# Designing a nanobody against archaeal Spt5, one mutation at a time

The target is transcription elongation factor Spt5 from Archaea; the sequence used may be one domain of it.

Target sequence: MNELPGEGNIFAIRTTIGQEKAVAEIIERRVKGSKDIDIRAILVPETLNGYVFIEAGSLKDVLTAASGIPHVRGQVSGKVKLEDIEHFITVKSQVEMISAGDVVEVIRGPFKGERATILRVDTSKEEVVLELIESPNPIPIRVHADYVKLVERRGEEEEEEEEE

Starting nanobody, numbered sequentially from its first residue: QVQLVESGGGLAQAGGSLRLSCAASGRTSSIEYVAWFRQPPGKEREFVAAGSLRSDSTYYADSVKGRFTISRDNAKNTVYLQMNSLKPEDTAVYYCAASDSELDVGGGENDYWGQGTQVTVSS

The two are predicted to dock like this:
């Protein structure tokens, strides 16, 4: 709870495919022009067409903000769990959070389930170079950053001890 | 540059064996890693096996562990893939790839690629 956004009230609005950003922009402008609408975040997923996700104080806030907007096709009943939409989050965030020396788990590809140490990060290509920890003479392997999940940051204890 | 030429493909029955060769020529002194990939019909190219030219390190895809073995003959600049206990799902075009620094097992952006050799496994 305290380490993640709280129990977010996340709601989904269906849109005409291809109009997701346009709908989101209109909602954003309405929220900036009103003090009575509790909209906290708007997410347009890159890998799921036809939806806009909205963090809000209540469903009423979402319905008010979306009222009368062209290309809104309805809303999905009930709250959406953050875990149900996490896989639509872009890989750019993950690449920015990974550094050389970090320990990761491979979550896609031929080495799924293996732990590895990051040797290099190429942010422009969204790729990492890693070595499998359990291999005694590991071969350096390049994979896309969305194939790995951070397990342990290197240097956190050293950084705290070295005094800035 | 470096040229890679695969050979040894062909038709095999399920349970049979084939040995593929990847012969390297040209400026081969900088190559450190060699890998085999395959492209099954109608599917994307996938990783099969990798080896270091400097050490005994090898990696295998789970689908081929225990059945395929990568080996090398450095005097001939040749890497081999011994394929035993073949299955119909091993049917694919097999490619040899080489790299001077790290292997790209997901994207196929390795420094050098061969033209491929067809392996067909009938039931």
């Amino acid at each position: 709870m305290n380490e993640l956004p709280g129990e977010g009230n996340i709601f989904a609005i269906r849109t005409t495919i291809g109009q997701e950003k346009a709908v989101a922009e209109i909602i954003e402008r309405r929220v900036k022009g009103s003090k009575d609408i509790d909209i906290r975040a708007i997410l347009v997923p890159e890998t799921l067409n036809g939806y806009v996700f909205i963090e809000a104080g209540s469903l009423k806030d979402v319905l008010t903000a979306a009222s009368g907007i062209p290309h809104v096709r309805g809303q999905v009943s009930g709250k959406v769990k953050l875990e149900d939409i996490e896989h639509f989050i872009t890989v750019k965030s993950q690449v920015e959070m990974i550094s050389a020396g970090d320990v990761v788990e491979v979550i896609r590809g031929p080495f799924k389930g293996e732990r590895a140490t990051i040797l290099r990060v190429d942010t422009s290509k969204e790729e990492v170079v890693l070595e499998l920890i359990e291999s005694p003479n590991p071969i350096p392997i390049r994979v896309h950053a969305d194939y790995v999940k951070l397990v342990e940051r290197r240097g956190e204890e050293e950084e705290e001890e070295e005094e800035e | 540059q470096v040229q890679l030429v695969e050979s040894g493909g062909g038709l095999a029955q399920a349970g049979g064996s084939l040995r593929l060769s990847c012969a390297a020529s040209g400026r081969t002194s900088s190559i450190e890693y060699v890998a085999w990939f395959r492209q099954p019909p109608g599917k994307e190219r996938e990783f099969v096996a990798a080896g270091s030219l400097r050490s005994d390190s090898t990696y295998y895809a789970d689908s081929v562990k225990g059945r395929f073995t990568i080996s090398r003959d450095n005097a001939k600049n040749t890497v081999y893939l011994q394929m035993n206990s073949l299955k119909p799902e091993d049917t694919a075009v097999y490619y040899c790839a080489a790299s001077d620094s790290e292997l790209d097992v997901g994207g196929g952006e390795n420094d050098y690629w061969g033209q491929g050799t067809q392996v067909t496994v009938s039931s």

Every structure and every verdict on binding below was computed from a modelled interface, and none was measured.

## E102I

The first variant changed E102, in CDR3 of the binder. This glutamate formed salt bridges with the target's R120 and R142, and also packed against V129, P140 and R142. E102I replaced its charged side chain with a greasy one.

The predicted outcome for binding was a decline, so the starting design remained the template. The model gave no reliable placement for I102, so its new contacts can't be described. The likely reason is charge: isoleucine has nothing to offer the positive side chains of R120 and R142.

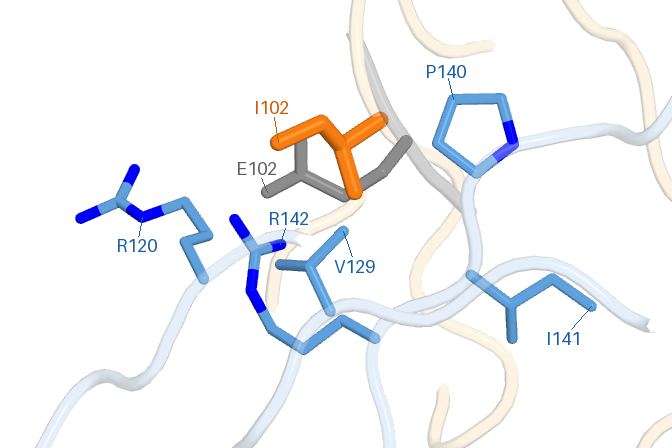
E102I, with the old side chain in gray, the new one in orange and target residues R120, V129, P140, I141 and R142 in blue. Only one of the repeated predictions is pictured each time, with dashes for its possible hydrogen bonds; the text counts only contacts that most of the models share.

## Y33L and Y59M

Next, two tyrosines were changed together. Y33, in CDR1, packed on the target's I139 and P140. Y59, in CDR2, packed on F111, L132, S135, I139 and I141, and its side chain hydrogen-bonded to the backbone of I139.

For the binder in complex with the target, the Y33L and Y59M pair was predicted to be roughly affinity-neutral, and the template stayed as it was. L33 kept its contact with I139 but lost P140. M59 still packed on F111, I139 and I141, without the hydrogen bond. Both replacements are hydrophobic, which probably preserved enough of the greasy contact to offset what was lost.

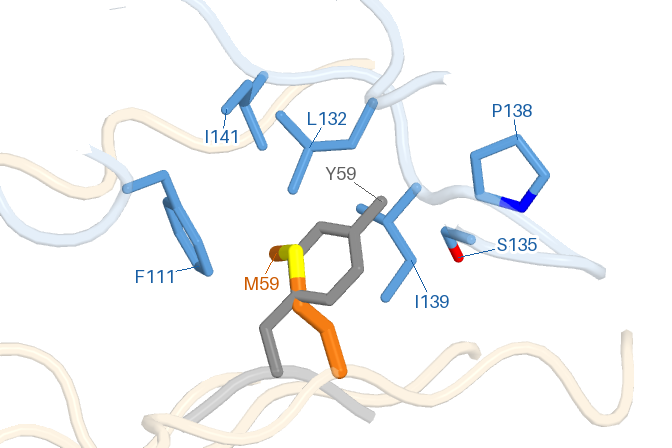
Y59M beside target residues F111, L132, S135, P138, I139 and I141.

## T58A and V105I

This variant paired T58A in CDR2 with V105I in CDR3. T58 had no steady contact with the target, while V105 packed on P110, F111 and I141.

With both mutations in place, the complex was predicted to form more readily, and the variant became the new template. A58 made only a light contact with I139. I105 kept all of valine's contacts and added V143. Isoleucine is slightly larger than valine and just as greasy, so it may cover more of this hydrophobic patch, although the pair was never separated.

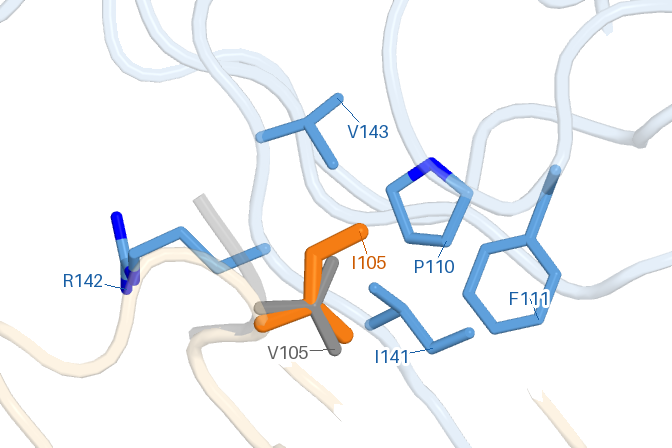
V105I beside target residues P110, F111, I141, R142 and V143.

## Y33V and L103Q

Y33 still packed on I139 and P140 in the new template. L103, in CDR3, packed on I139, and its backbone hydrogen-bonded with the backbone of P140 and R142. The variant combined Y33V with L103Q.

Together, the two mutations were predicted to yield a much looser binder of the target, and the template was kept. Neither new side chain was placed confidently. Glutamine puts a polar group where leucine had met I139, a plausible source of trouble, but Y33V changed at the same time and could share the blame.

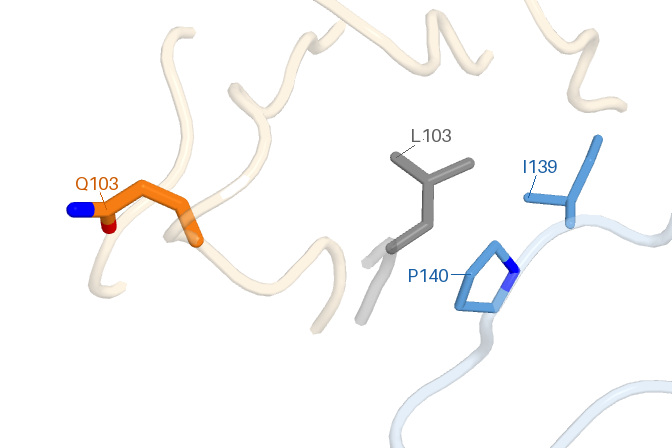
L103Q, laid onto the template's pose, beside target residues I139 and P140.

## E102W and L103D

Here two neighbors in CDR3 changed at once. E102 supplied the salt bridges to R120 and R142, and L103 supplied the contact with I139 and the backbone pairing with P140 and R142. E102W brought in a large aromatic ring, and L103D a negative charge.

The predicted outcome for binding was a steep decline, and the template did not change. The model settled on no dependable position for either residue. The pair removed the negative charge facing the arginines and put a charged group where a greasy one had been; either change could hurt, and this variant can't say which mattered more.

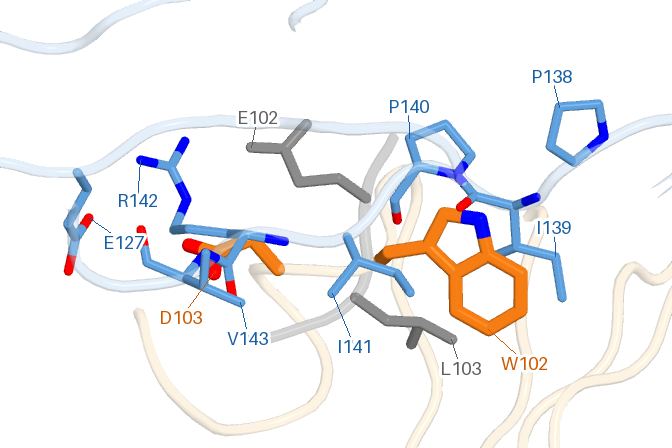
E102W and L103D, laid onto the template's pose, beside target residues E127, P138, I139, P140, I141, R142 and V143.

## S57L

S57, in CDR2, lay against the target's N137 and I139, and its side chain hydrogen-bonded to the backbone of P136 and N137. S57L was tested alone.

For the binder in complex with the target, S57L was predicted to be a strongly affinity-reducing change, and the template was retained. L57 had no trustworthy placement. Leucine is much bulkier than serine, so the likeliest explanation is that there was too little room for it beside N137 and I139.

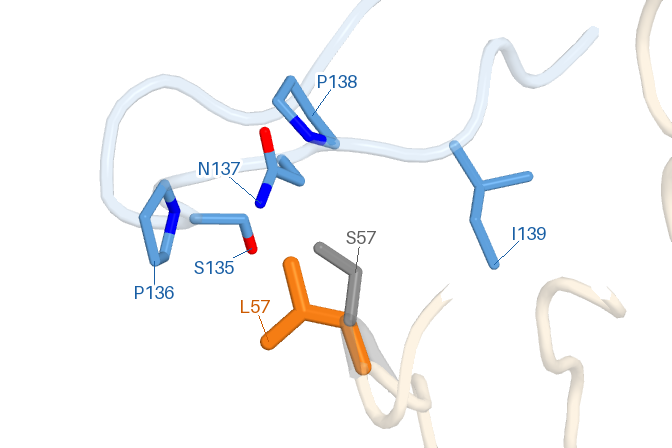
S57L beside target residues S135, P136, N137, P138 and I139.

## S101A

S101 sits at the start of the CDR3 contact region, where it only grazed the target's P140. S101A removed its hydroxyl group.

Upon S101A, the complex was predicted to form about as readily as before, and the template stood. A101 grazed P140 in the same way. Elsewhere, the model no longer showed the binder's E109 in a salt bridge with the target's K125, or close to the like-charged E127. A small side chain at the margin of the contact probably had little to lose.

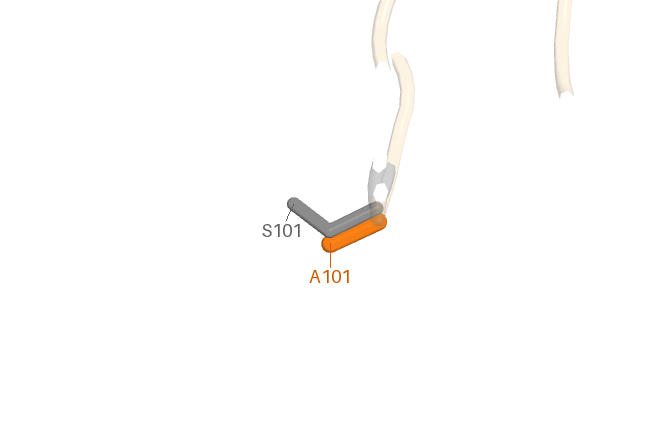
S101A, where no target residue is close enough to be drawn.

## E109R

E109, near the end of CDR3, formed a salt bridge with the target's K125 but also sat close to E127, which carries the same negative charge. E109R reversed the charge.

E109R was predicted to yield a binder roughly equivalent to the template, which was therefore kept. R109 formed a salt bridge with E127 and packed on K125, but now lay near the like charges of K125 and R142. The target offers both signs of charge here, so the swap probably traded one attraction and one repulsion for another such mix.

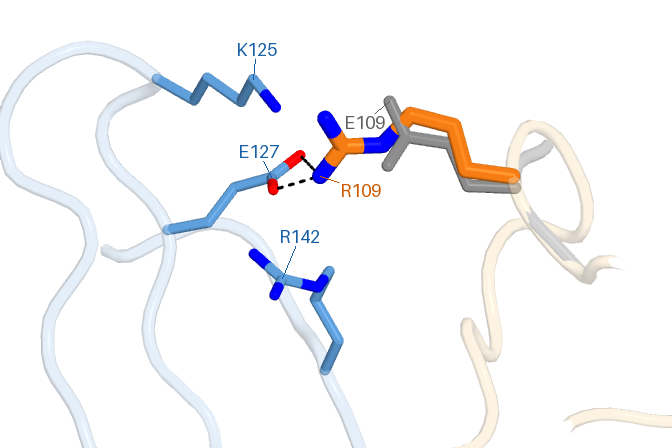
E109R beside target residues K125, E127 and R142.

## A50G and L103F

A50, in CDR2, made a slight contact with I139. L103 packed on that same target residue and held the backbone pairing with P140 and R142. This variant joined A50G to L103F.

The predicted outcome for binding was a severe decline, and the template carried on unchanged. Neither residue could be placed with confidence. Phenylalanine is as greasy as leucine but larger, so a poor fit against I139 is a reasonable suspicion. A50G was present too, and its share is unknown.

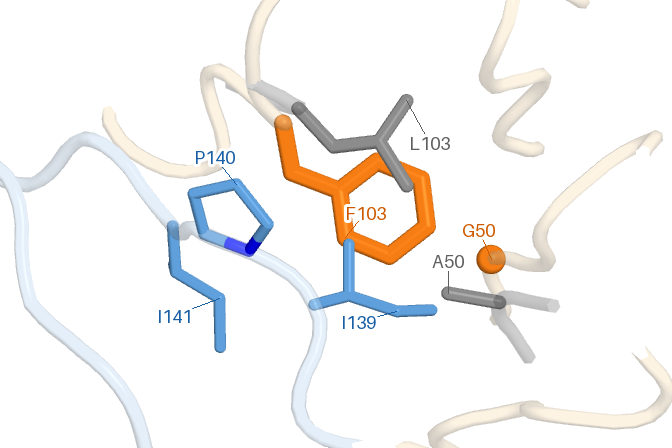
A50G and L103F beside target residues I139, P140 and I141.

## E109S

E109 was changed again, still from a template in which it bridged to K125 and sat near E127. E109S removed the charge altogether.

For the binder in complex with the target, E109S was predicted to be close to affinity-neutral, so the template was not replaced. S109 made only a light contact with R142, and the binder's E102 lost its packing on R142, though not its salt bridges. Losing the attraction to K125 also meant losing the repulsion from E127, which may be why the net effect was small.

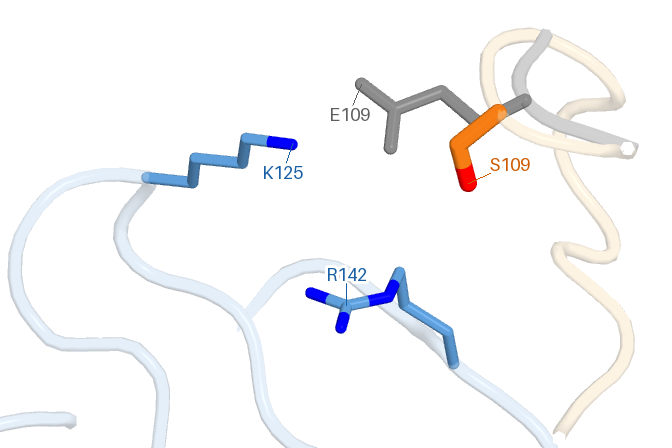
E109S beside target residues K125 and R142.

## L103S

L103 was now changed on its own. Its side chain packed on I139, while its backbone paired with P140 and R142. L103S left a small polar side chain in its place.

Upon L103S, the complex was predicted to form far less readily, and the template remained. The model offered no confident position for S103. With no second mutation to share the effect, the result points to position 103 itself: serine is probably too small and too polar to replace leucine's greasy contact.

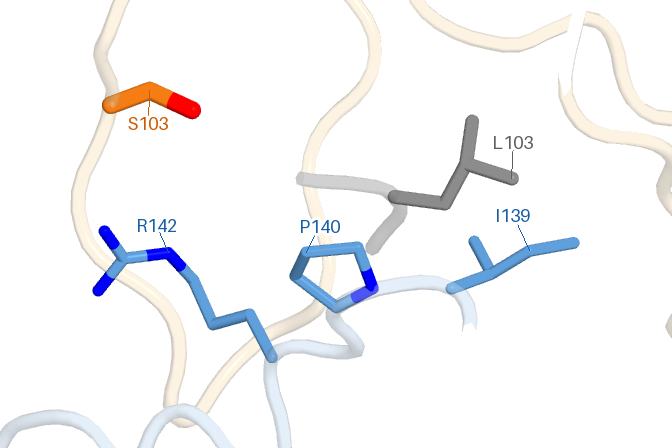
L103S, laid onto the template's pose, beside target residues I139, P140 and R142.

## S55D

S55, in CDR2, packed on the target's N137. S55D kept the side chain fairly small but gave it a negative charge.

S55D was predicted to yield a much looser binder of the target, and the template held its place. D55 still packed on N137, so the contacts don't explain the drop. The added charge is the obvious suspect, but that is only an inference.

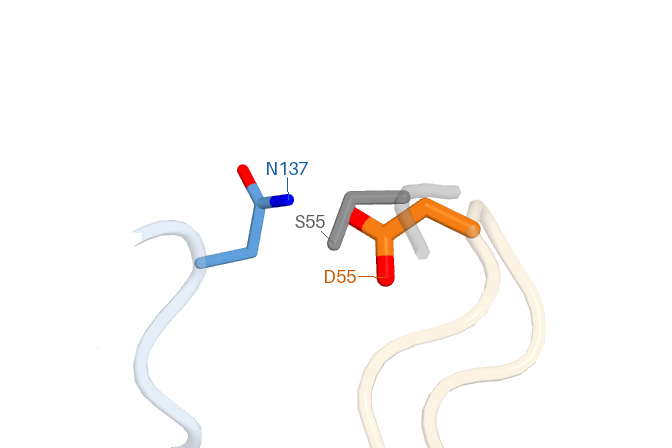
S55D beside target residue N137.

## S55T and S57G

Both CDR2 serines were then changed together. S55 packed on N137. S57 touched N137 and I139 and hydrogen-bonded through its side chain to the backbone of P136 and N137. S55T added a little bulk, while S57G removed the side chain.

The predicted outcome for binding was an improvement, and this variant became the template. T55 kept its contact with N137. G57 lost the hydrogen bonds and only skimmed N137 and I139. The binder's Y59 gained a side-chain hydrogen bond to the backbone of L132, while E109 lost its salt bridge with K125. A minimal residue at 57 may suit a cramped spot, which agrees with the poor prediction for leucine there, but the pair leaves the credit undivided.

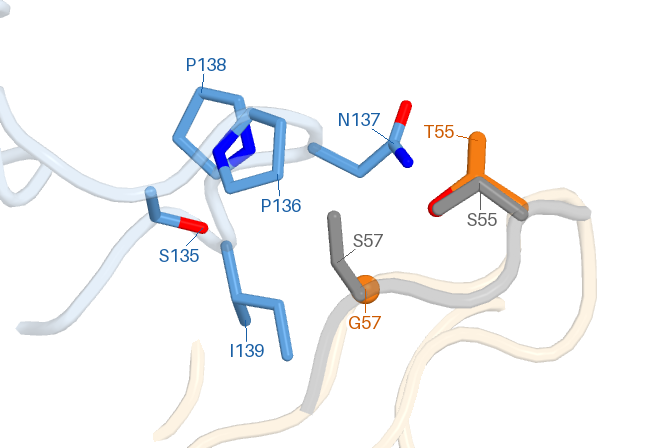
S55T and S57G beside target residues S135, P136, N137, P138 and I139.

## L103I

In the new template, the contacts listed for L103 were its backbone hydrogen bonds with P140 and R142. L103I was tested alone, exchanging one greasy side chain for another of the same size.

For the binder in complex with the target, L103I was predicted to be an affinity-enhancing change, and it was carried forward. I103 kept the same backbone pairing. Around it, D104 now packed on R142, I105 gained backbone hydrogen bonding with R142, and E109 regained its salt bridge with K125. Size and polarity barely changed, so the gain may come from a better-settled loop rather than from the side chain's own contacts.

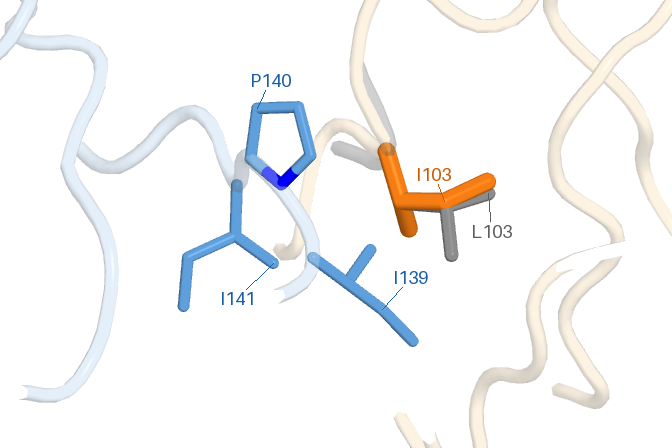
L103I beside target residues I139, P140 and I141.

## A58S and G106S

A58, in CDR2, lightly touched N137 and I139, and G106, in CDR3, had no steady contact with the target. A58S and G106S each introduced a small hydroxyl group.

With both serines in place, the complex was predicted to form about as readily as before, and the template was unchanged. S58 made the same light contacts as alanine, and S106 added a faint one with R142. Small side chains that hardly meet the target probably have little influence either way.

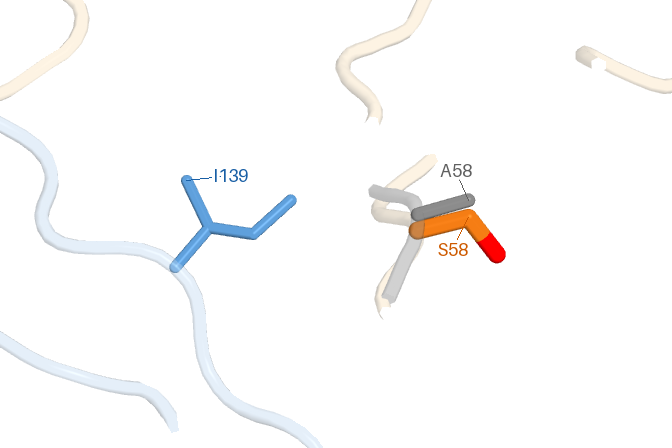
A58S beside target residue I139.

## Y59F and I103L

Y59 now packed on F111, L132, S135, P138, I139 and I141, with side-chain hydrogen bonds to the backbone of L132 and I139. I103 held the backbone pairing with P140 and R142. The variant combined Y59F with I103L, the latter restoring the earlier leucine.

Together, the mutations were predicted to yield a far looser binder of the target, and the template was kept. F59 packed only on F111, I139 and I141 and, lacking a hydroxyl, lost the hydrogen bonds. L103 kept the backbone pairing and also packed on I139. The contacts don't fully account for so large a drop, since Y59M had also lost a hydrogen bond, in an earlier template and alongside Y33L, at little predicted cost.

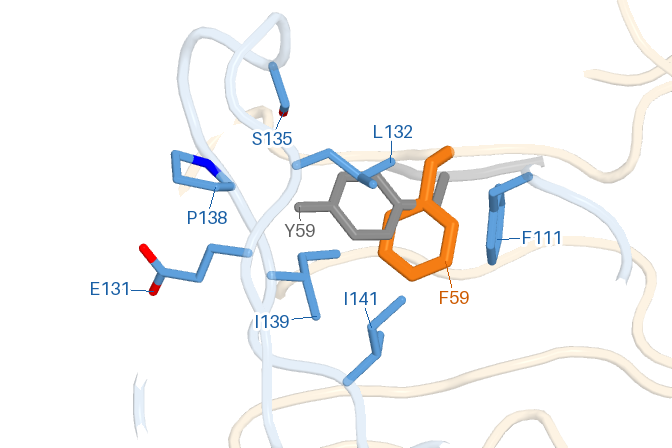
Y59F beside target residues F111, E131, L132, S135, P138, I139 and I141.

## G57F and I105R

G57 only skimmed N137 and I139. I105 packed on P110, F111, I141 and V143, and its backbone paired with R142. G57F introduced a large ring, and I105R a long, positively charged side chain.

The predicted outcome for binding was a drastic decline, and the template stayed in place. Neither new residue had a reliable position. Arginine puts a charge into a greasy patch, and phenylalanine puts bulk where glycine had been; both are plausible causes, and they were not separated.

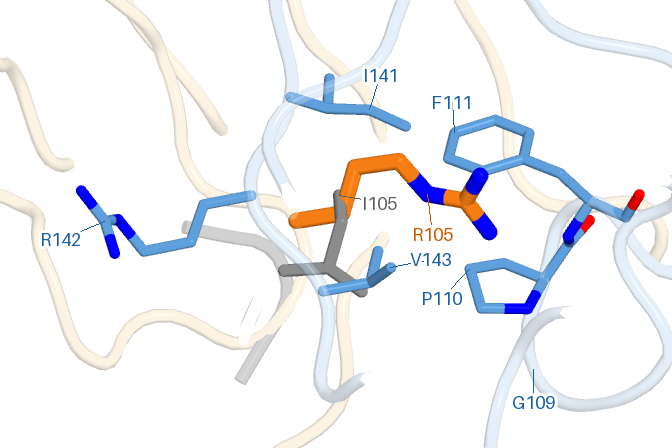
I105R, laid onto the template's pose, beside target residues G109, P110, F111, I141, R142 and V143.

## The overall best design

The best design carried S55T, S57G, T58A, L103I and V105I. It was predicted to bind far better than the starting nanobody, with moderate confidence in its modelled interface.

Final nanobody: QVQLVESGGGLAQAGGSLRLSCAASGRTSSIEYVAWFRQPPGKEREFVAAGSLRTDGAYYADSVKGRFTISRDNAKNTVYLQMNSLKPEDTAVYYCAASDSEIDIGGGENDYWGQGTQVTVSS

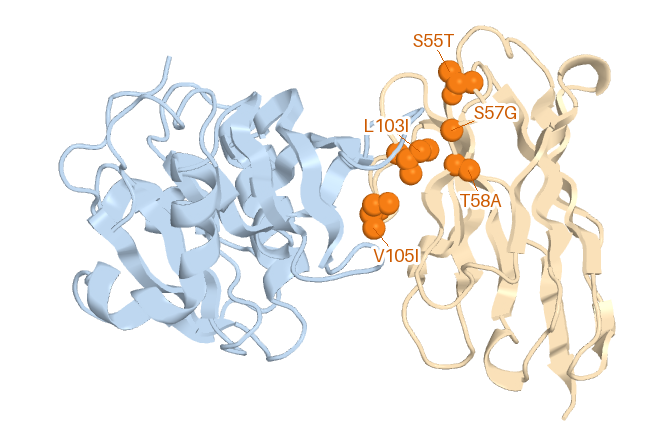
The whole final complex, with the target in pale blue, the binder in pale orange and the side chains that differ from the start as orange spheres.

## What this target wants from a binder

The predictions favor a greasy CDR3 core with a negative charge beside it. At 103, leucine or isoleucine worked, with isoleucine preferred. Serine alone was heavily penalized, and glutamine, aspartate and phenylalanine each appeared in pairs that fared badly. At 105, a branched greasy side chain suits the patch formed by P110, F111, I141 and V143; arginine there belonged to a failing pair.

At 102, glutamate is favored because it faces R120 and R142. Isoleucine lowered the prediction by itself, and tryptophan did poorly alongside L103D. Position 109 is more forgiving: glutamate, arginine and serine scored about alike among the target's mixed charges.

In CDR2, position 57 favors something very small. Leucine was strongly unfavorable, phenylalanine was part of a failing pair, and glycine was part of a successful one. Position 55 accepted serine or threonine against N137, but not aspartate. Position 58 mattered little between alanine and serine.

Tyrosine at 59 spans a broad, mostly greasy surface and is the safest choice, as is tyrosine at 33 against I139 and P140. Still, leucine at 33 and methionine at 59 were tolerated together, and the failures involving Y33V and Y59F each came with a change at 103. F47, against P110 and F111, and K65, in a salt bridge with E114, also contribute to the final model, but neither was varied.

Overall, the predictions favor greasy side chains toward F111, I139 and I141, a negative charge toward R120 and R142, and small residues near N137. They advise against polar or charged replacements at 103, and against bulk at 57.